Designing a nanobody against LuxU

A cysteine at the end of a helix marks the site of interest on LuxU, a phosphorelay protein from Vibrio vulnificus. Around it, leucine, valine and isoleucine side chains offer a nonpolar surface, accompanied by a histidine and several charged residues.

The target sequence is: MELLNQKKIASLTEEIGADNVPVLLEIFLSELESYLKVLCDATYSDKLVYLKDISHALKSSAASFGADALCHFAVEIDTRAKEGDALDETQDVVAMIDRLHQTQQAYLSWQANGF

The starting nanobody (VHH) is: EVQLVESGGGLVQPGRSLTLSCAASGFNFDRTYFGWYRQAPGKQRELVAAIYYDFASPADSVKGRFTISRDNAKNSIYLQMNSLRPEDTALYYCAAAEPTEEGVNDYWGQGTQVTVSS

Computed backbone of the complex, before any changes:
Amino acid sequence: MELLNQKKIASLTEEIGADNVPVLLEIFLSELESYLKVLCDATYSDKLVYLKDISHALKSSAASFGADALCHFAVEIDTRAKEGDALDETQDVVAMIDRLHQTQQAYLSWQANGF
Amino acid sequence: EVQLVESGGGLVQPGRSLTLSCAASGFNFDRTYFGWYRQAPGKQRELVAAIYYDFASPADSVKGRFTISRDNAKNSIYLQMNSLRPEDTALYYCAAAEPTEEGVNDYWGQGTQVTVSS
Repeated sequence: MELLNQKKIASLTEEIGADNVPVLLEIFLSELESYLKVLCDATYSDKLVYLKDISHALKSSAASFGADALCHFAVEIDTRAKEGDALDETQDVVAMIDRLHQTQQAYLSWQANGF
Repeated sequence: EVQLVESGGGLVQPGRSLTLSCAASGFNFDRTYFGWYRQAPGKQRELVAAIYYDFASPADSVKGRFTISRDNAKNSIYLQMNSLRPEDTALYYCAAAEPTEEGVNDYWGQGTQVTVSS
């Protein structure tokens, strides 16, 4: 799975116009940052509940922006949660932290290089 | 070879300070989630503080007294422990959670003993 799907990004640009993409991307990147802050906070209890909640939300938002690797992982977590499979604070939370950060950095690099 | 080597433990009086160091080698250091844990005799191991990039967070039990930090040039993680109490007596472990293509690999150091006593 790609961190950024160029075809989906191009399709989004065509559908909503190049002037609107930076505004929506800023909202998406802010969403990713807020999730990182919570998952990385050693004082936050119930990180597994939070992981389930954000994974459900990320399925549509990550798909919309072509964040395929993040979307795929969010679908995996959401499916496991719905099936009652155990989630793990090390394996699943750290994996989501990594995916969120890698995705965020990919978009920031893409913006810096003028798309 | 992956290694986590703790140092800096010792015997200190209550109210004093101590700095623990963890040298991490064989990791993708920037991408790795690091933490300090402690285990007192007869107790469960507990998280003391965690760090990932600029996200540094002490646990509630030590907030305001302990600070975790990192030095990327030295591939090292530190725990600054201030206002030490007898209840802080424990074996302190450096731990790493390294993301890979196959999942997350957990690594633990051997631990360094901190004893707070008169």

All structures and outcomes here are computed, and none has been confirmed by experiment. Residues are numbered sequentially along each chain, without an antibody numbering scheme.

In the starting model, the nanobody's CDR2 loop covers target Cys40 and its neighbours, CDR1 reaches target Ile97 and Asp98, and CDR3 lies along the helix bearing target Gln91 and Val94. Every mutation is in the binder, and each variant is compared with its parent, the best design up to that point.

1. Tyr53Ser + Phe55Tyr + Asn105Tyr. In the parent, Tyr53 rests against target His101, Phe55 lies on target Leu36, Lys37 and Cys40, and Asn105 has no lasting contact. The variant ranks slightly higher and becomes the parent. Tyr55 keeps the ring's contacts and adds a hydrogen bond to target Glu33. Ser53 only grazes target His101, which now hydrogen-bonds to binder Tyr52, while Tyr105 stays unengaged. The new hydrogen bonds plausibly supply the gain, although no mutation is tested alone.

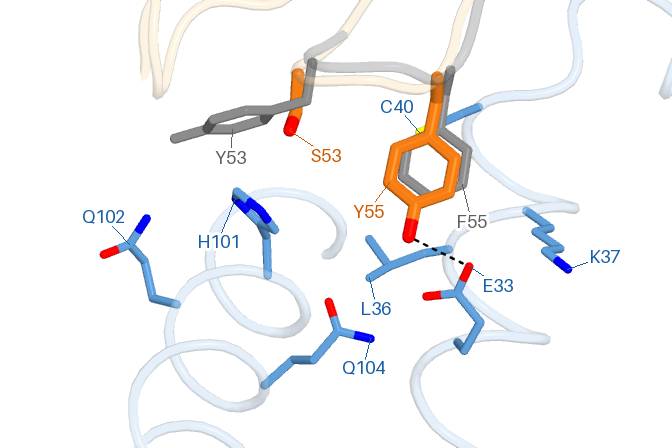
Phe55Tyr and Tyr53Ser, with old side chains in gray, new ones in orange, and target residues including Glu33, Leu36, Lys37, Cys40 and His101 in blue. These views use one predicted model apiece and draw its polar contacts as dashes; the text goes by what most predictions agree on, which may be fewer bonds.

2. Asp30Glu + Asp106Glu. Both aspartates are marginal, with Asp30 brushing target His101 and Asp106 brushing target Thr90 and Gln91. The pair is predicted to strengthen binding slightly and is carried forward. Glu30 remains peripheral, but Glu106 meets target Thr90 and hydrogen-bonds to it. Its extra methylene may provide useful reach, at the price of bringing its negative charge near target Asp88.

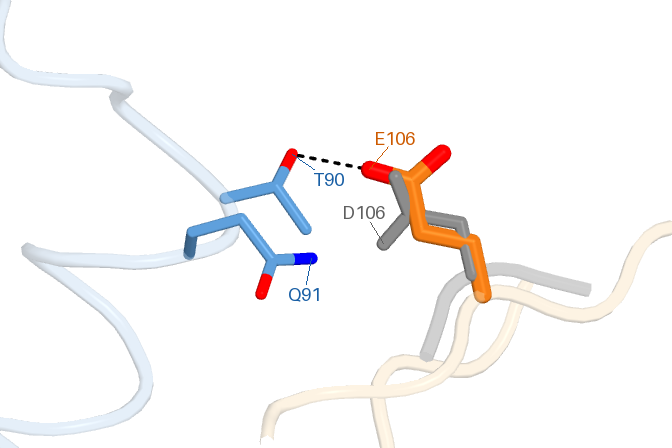
Asp106Glu beside target Thr90 and Gln91.

3. Arg31Thr + Ser53Lys + Val104Leu. Arg31 forms a salt bridge with target Asp98 and touches Gln102, while Ser53 skims target His101. Val104 contacts target Gln91, Val94 and Ala95, with a backbone hydrogen bond to Gln91. This variant ranks far lower and is dropped. The nanobody docks differently: Lys53 hydrogen-bonds to target Tyr35, Leu104 sits by target Leu12, Glu15 and Ser64, and Thr31 has no stable partner. Loss of the salt bridge is one possible cause, but either other mutation could contribute.

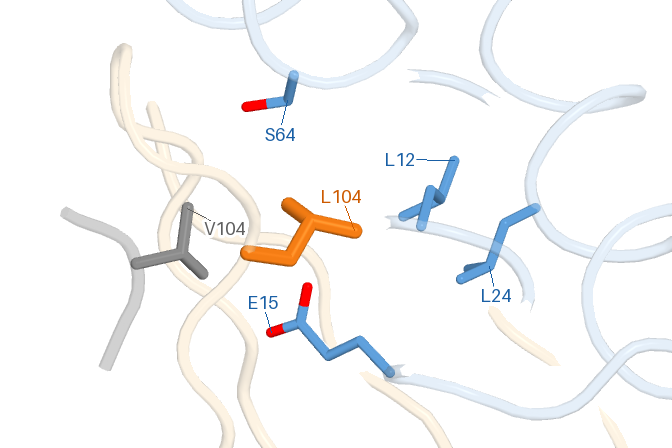
Val104Leu, with the parent overlaid, among target Leu12, Glu15, Leu24 and Ser64.

4. Tyr55Phe + Ala59Ser + Val104Tyr. Tyr55 hydrogen-bonds to target Glu33, Ala59 is at the fringe of target Ala42 and Thr43, and Val104 sits on target Gln91, Val94 and Ala95. The combination is predicted to diminish binding greatly, so the parent stays. Phe55 keeps its packing but lacks the hydrogen bond, and Ser59 remains marginal. Tyr104 extends to target Asp98 and hydrogen-bonds to the backbone of target Val94. Other hydrogen bonds appear, while binder Leu47 leaves target Ala42. These contacts do not readily explain so large a loss, though the missing hydroxyl at 55 and the added bulk at 104 are candidates.

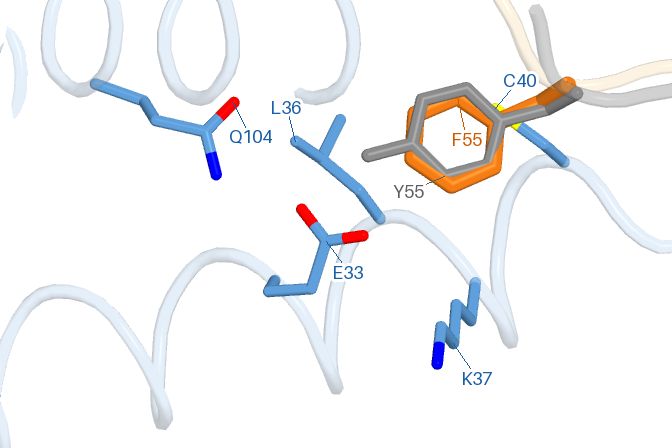
Tyr55Phe with target Glu33, Leu36, Lys37 and Cys40.

5. Ala59Phe + Ala97His. Ala59 scarcely reaches target Ala42 and Thr43, and Ala97 rests on target Val94. The variant underperforms in silico and is set aside. Phe59 makes a backbone hydrogen bond to target Thr43, and His97 touches target Thr90 and Val94. However, binder Tyr52 turns to target Asp98, giving up its Cys40 contact and its hydrogen bond to His101. Binder Ser57 also loses its hydrogen bond to target Asp41. The larger side chains may therefore shift how CDR2 sits.

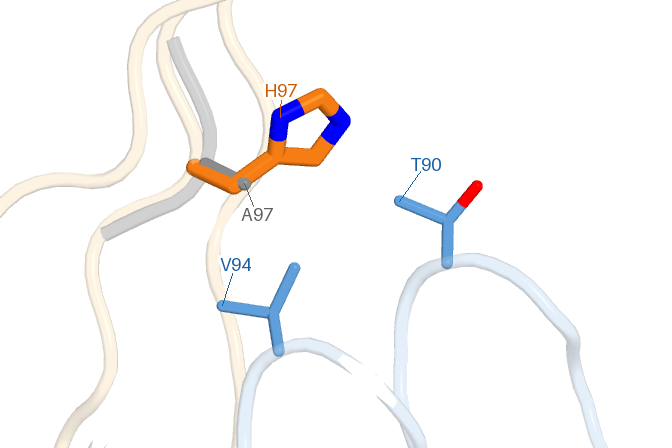
Ala97His next to target Thr90 and Val94.

6. Pro58Tyr. The proline lies just within reach of target Ala42 and Thr43. Predicted binding is essentially unchanged, and the parent is retained. Tyr58 only brushes target Thr43. Binder Tyr33 trades its contact with target Val94 for packing on Cys40 and a hydrogen bond to that residue's backbone, while binder Ser57 loosens its hold on target Asp41 and Ala42. The gains and losses appear to cancel.

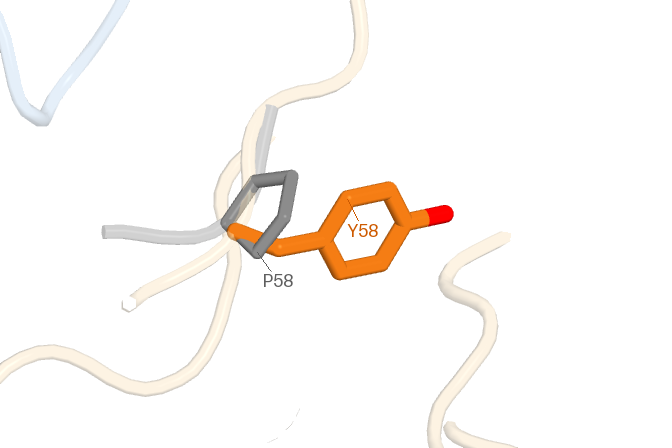
Pro58Tyr, with no target residue near enough to be drawn.

7. Ala97Tyr. This mutation replaces the methyl group that touches target Val94. The variant ranks about level with the parent and is not kept. Tyr97 contacts target Thr90 as well as Val94, and binder Arg31 gains a hydrogen bond to target Gln102, but binder Glu106 loses its hold on Thr90. A large ring seems to fit here, so size at position 97 alone is unlikely to explain variant 5.

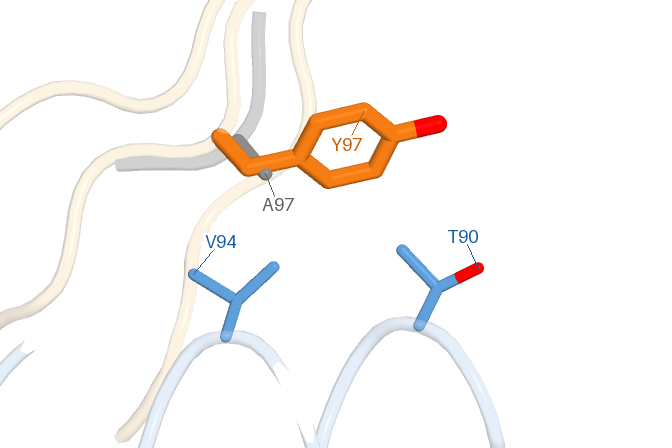
Ala97Tyr with target Thr90 and Val94.

8. Pro58Tyr + Glu101Arg. Pro58 skirts target Ala42 and Thr43, and Glu101 has no consistent partner. The ranking hardly moves, and the parent stands. Arg101 is likewise unengaged, and Tyr58 stays marginal. Binder Tyr33 again moves from target Val94 to Cys40, and binder Ser57 again loses its hydrogen bond to target Asp41. The resemblance to variant 6 suggests that the charge reversal adds little here.

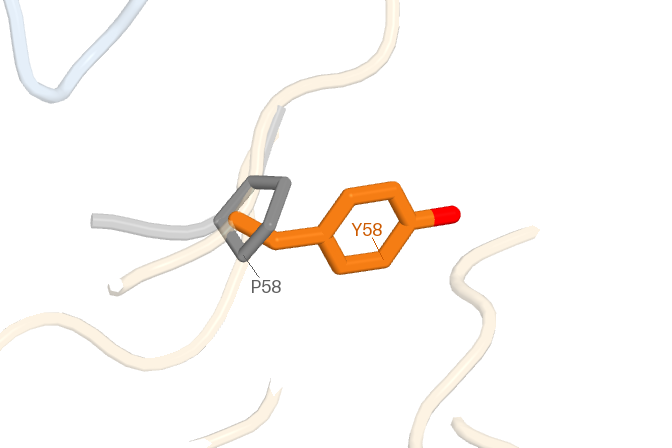
Pro58Tyr in this variant, with no target residue in drawing range.

9. Arg31Ser + Tyr55Leu + Ser57Gly. Arg31 pairs with target Asp98, Tyr55 spans target Glu33, Leu36, Lys37 and Cys40, and Ser57 hydrogen-bonds to target Asp41 and the Ala42 backbone. These mutations are predicted to weaken binding and are discarded. The nanobody relocates, placing Ser31 on target Glu15, Leu55 on target Leu24, Phe28 and Phe65, and Gly57 near target Ile27. Removing these polar groups together probably leaves too little to specify the original site.

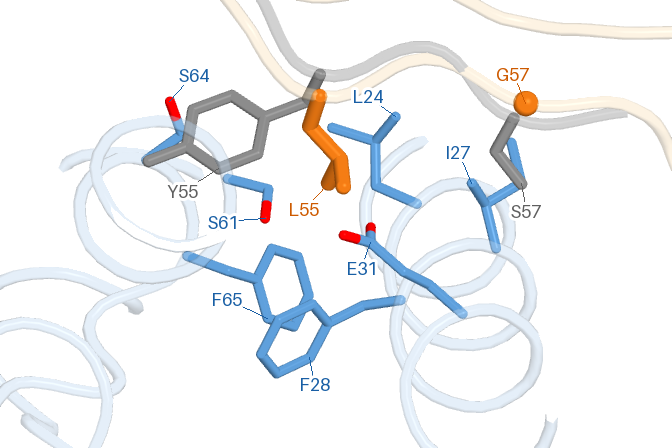
Tyr55Leu and Ser57Gly, with the parent overlaid, near target Leu24, Ile27, Phe28 and Phe65.

10. Glu98Asp + Glu101Arg. Neither of these CDR3 glutamates makes a persistent contact with LuxU. The pair is expected to help slightly, and the variant becomes the parent. The new side chains also stay off the target, but their neighbours change partners. Binder Pro99 takes up target Val94 and binder Tyr105 takes up target Gln91, as binder Val104 releases both. An indirect effect on loop shape is plausible, though Glu98Asp is never tested alone.

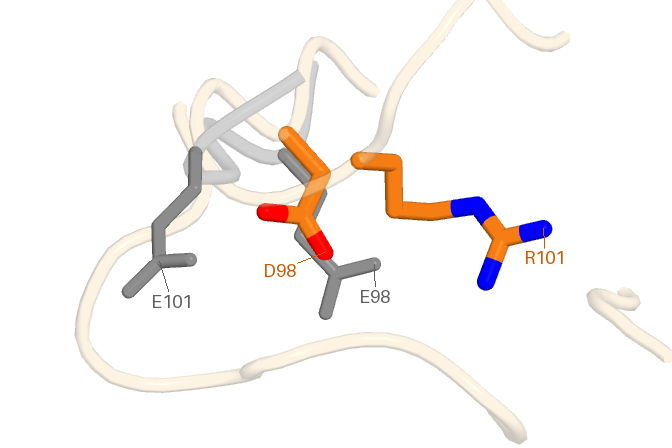
Glu98Asp and Glu101Arg, with no target residue close enough to show.

11. Tyr52Arg + Pro58Ser. Tyr52 lies against target Cys40, Ile97 and His101 and hydrogen-bonds to the histidine, whereas Pro58 is peripheral. The variant underperforms severely in silico and is dropped. No reliable placement is predicted, so new contacts cannot be assigned. A flexible, charged arginine is probably a poor substitute for a ring on this largely nonpolar patch, although Ser58 may share the blame.

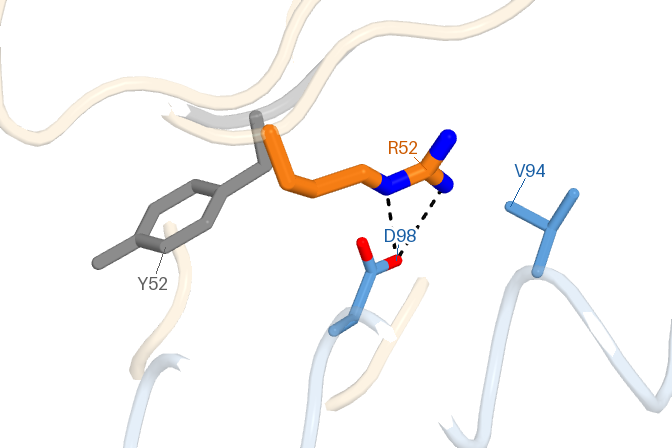
Tyr52Arg, with the parent overlaid, alongside target Val94 and Asp98.

12. Tyr52Ser + Tyr55Leu + Ser57Lys. Both tyrosines touch target Cys40, with hydrogen bonds to His101 and Glu33 respectively, and Ser57 holds target Asp41 and Ala42. The set is expected to hurt greatly and is not adopted. In a different pose, Ser52 hardly meets the target, Leu55 touches target Glu89, and Lys57 forms a salt bridge with target Asp88. The new charge pair apparently cannot replace the aromatic packing and hydrogen bonds that are lost.

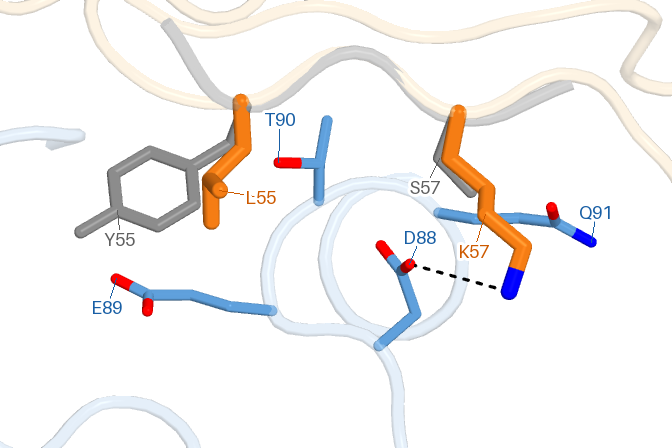
Tyr55Leu and Ser57Lys, with the parent overlaid, by target Asp88, Glu89, Thr90 and Gln91.

13. Arg31Thr + Tyr105Met. Arg31 makes its salt bridge to target Asp98 and touches Gln102, while Tyr105 leans on target Gln91. The variant ranks far below the parent and is rejected. Its docking is too uncertain to interpret. Every variant lacking Arg31 loses the original pose, which suggests that the salt bridge is an anchor, though each also carries other mutations.

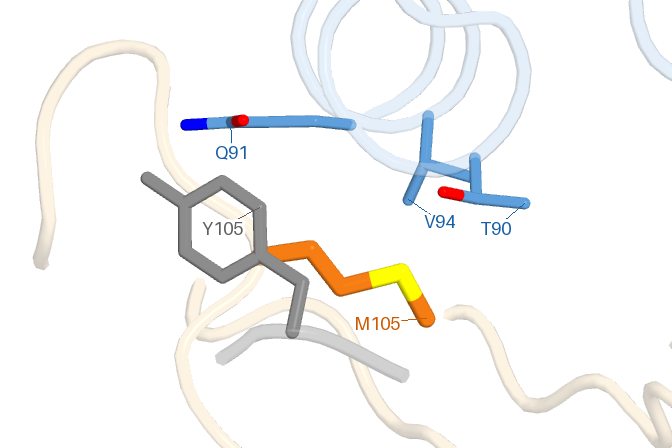
Tyr105Met with target Thr90, Gln91 and Val94.

14. Pro58Tyr. In the current parent, the proline still only grazes target Ala42 and Thr43. This time the mutation is predicted to boost binding, and it is kept. Tyr58 remains marginal. Binder Tyr33 gains its packing and hydrogen bond at target Cys40, while binder Ser57 and Arg31 give up some contact. Unlike in variants 6 and 8, Tyr33 also keeps target Val94. The altered CDR3 may permit this, illustrating how a mutation's value can depend on its background.

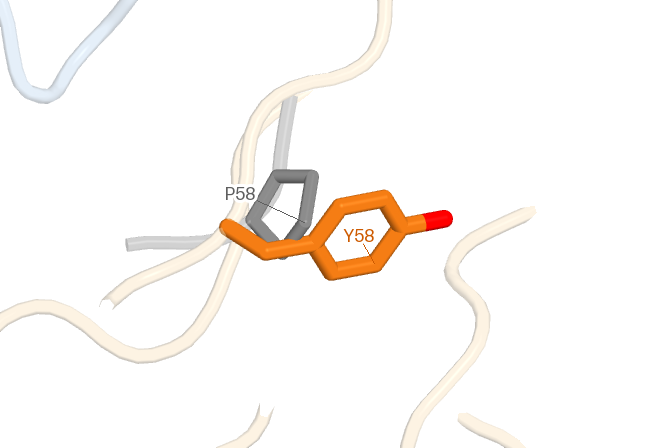
Pro58Tyr in close-up, with no target residue near enough to appear.

Variant 14 is the best design overall and ranks far above the start. It carries Asp30Glu + Tyr53Ser + Phe55Tyr + Pro58Tyr + Glu98Asp + Glu101Arg + Asn105Tyr + Asp106Glu, and its interface is predicted with confidence.

Its sequence is: EVQLVESGGGLVQPGRSLTLSCAASGFNFERTYFGWYRQAPGKQRELVAAIYSDYASYADSVKGRFTISRDNAKNSIYLQMNSLRPEDTALYYCAAADPTREGVYEYWGQGTQVTVSS

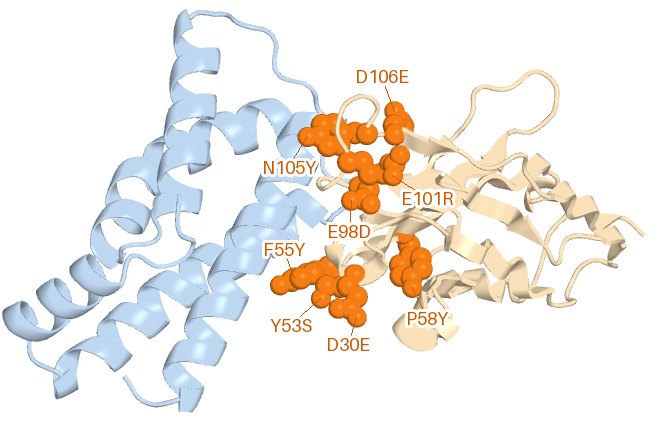
The whole final complex, with LuxU in pale blue, the nanobody in pale orange, and side chains that differ from the start as orange spheres.

For this target, the predictions favor tyrosines at binder positions 33, 52 and 55, gathered around target Cys40. Their rings cover target Leu36, Val94 and Ile97, and they hydrogen-bond to the Cys40 backbone, His101 and Glu33 respectively. The models also favor arginine at 31 opposite target Asp98, and they retain a small polar serine at 57 beside target Asp41 and Ala42.

Supporting contacts come from binder Leu47 on target Ala42 and Thr43, binder Ala97 and Pro99 on target Val94, and binder Tyr105 on target Gln91. Enlarging position 97 brings no predicted gain, and tyrosine at 58 is favored only alongside Glu98Asp + Glu101Arg. The combinations to avoid are those that remove Arg31 or replace Tyr52 or Tyr55 with nonaromatic residues, since all rank lower and lose the modelled pose. Larger residues at 104 also call for caution, although they are seen only together with other mutations.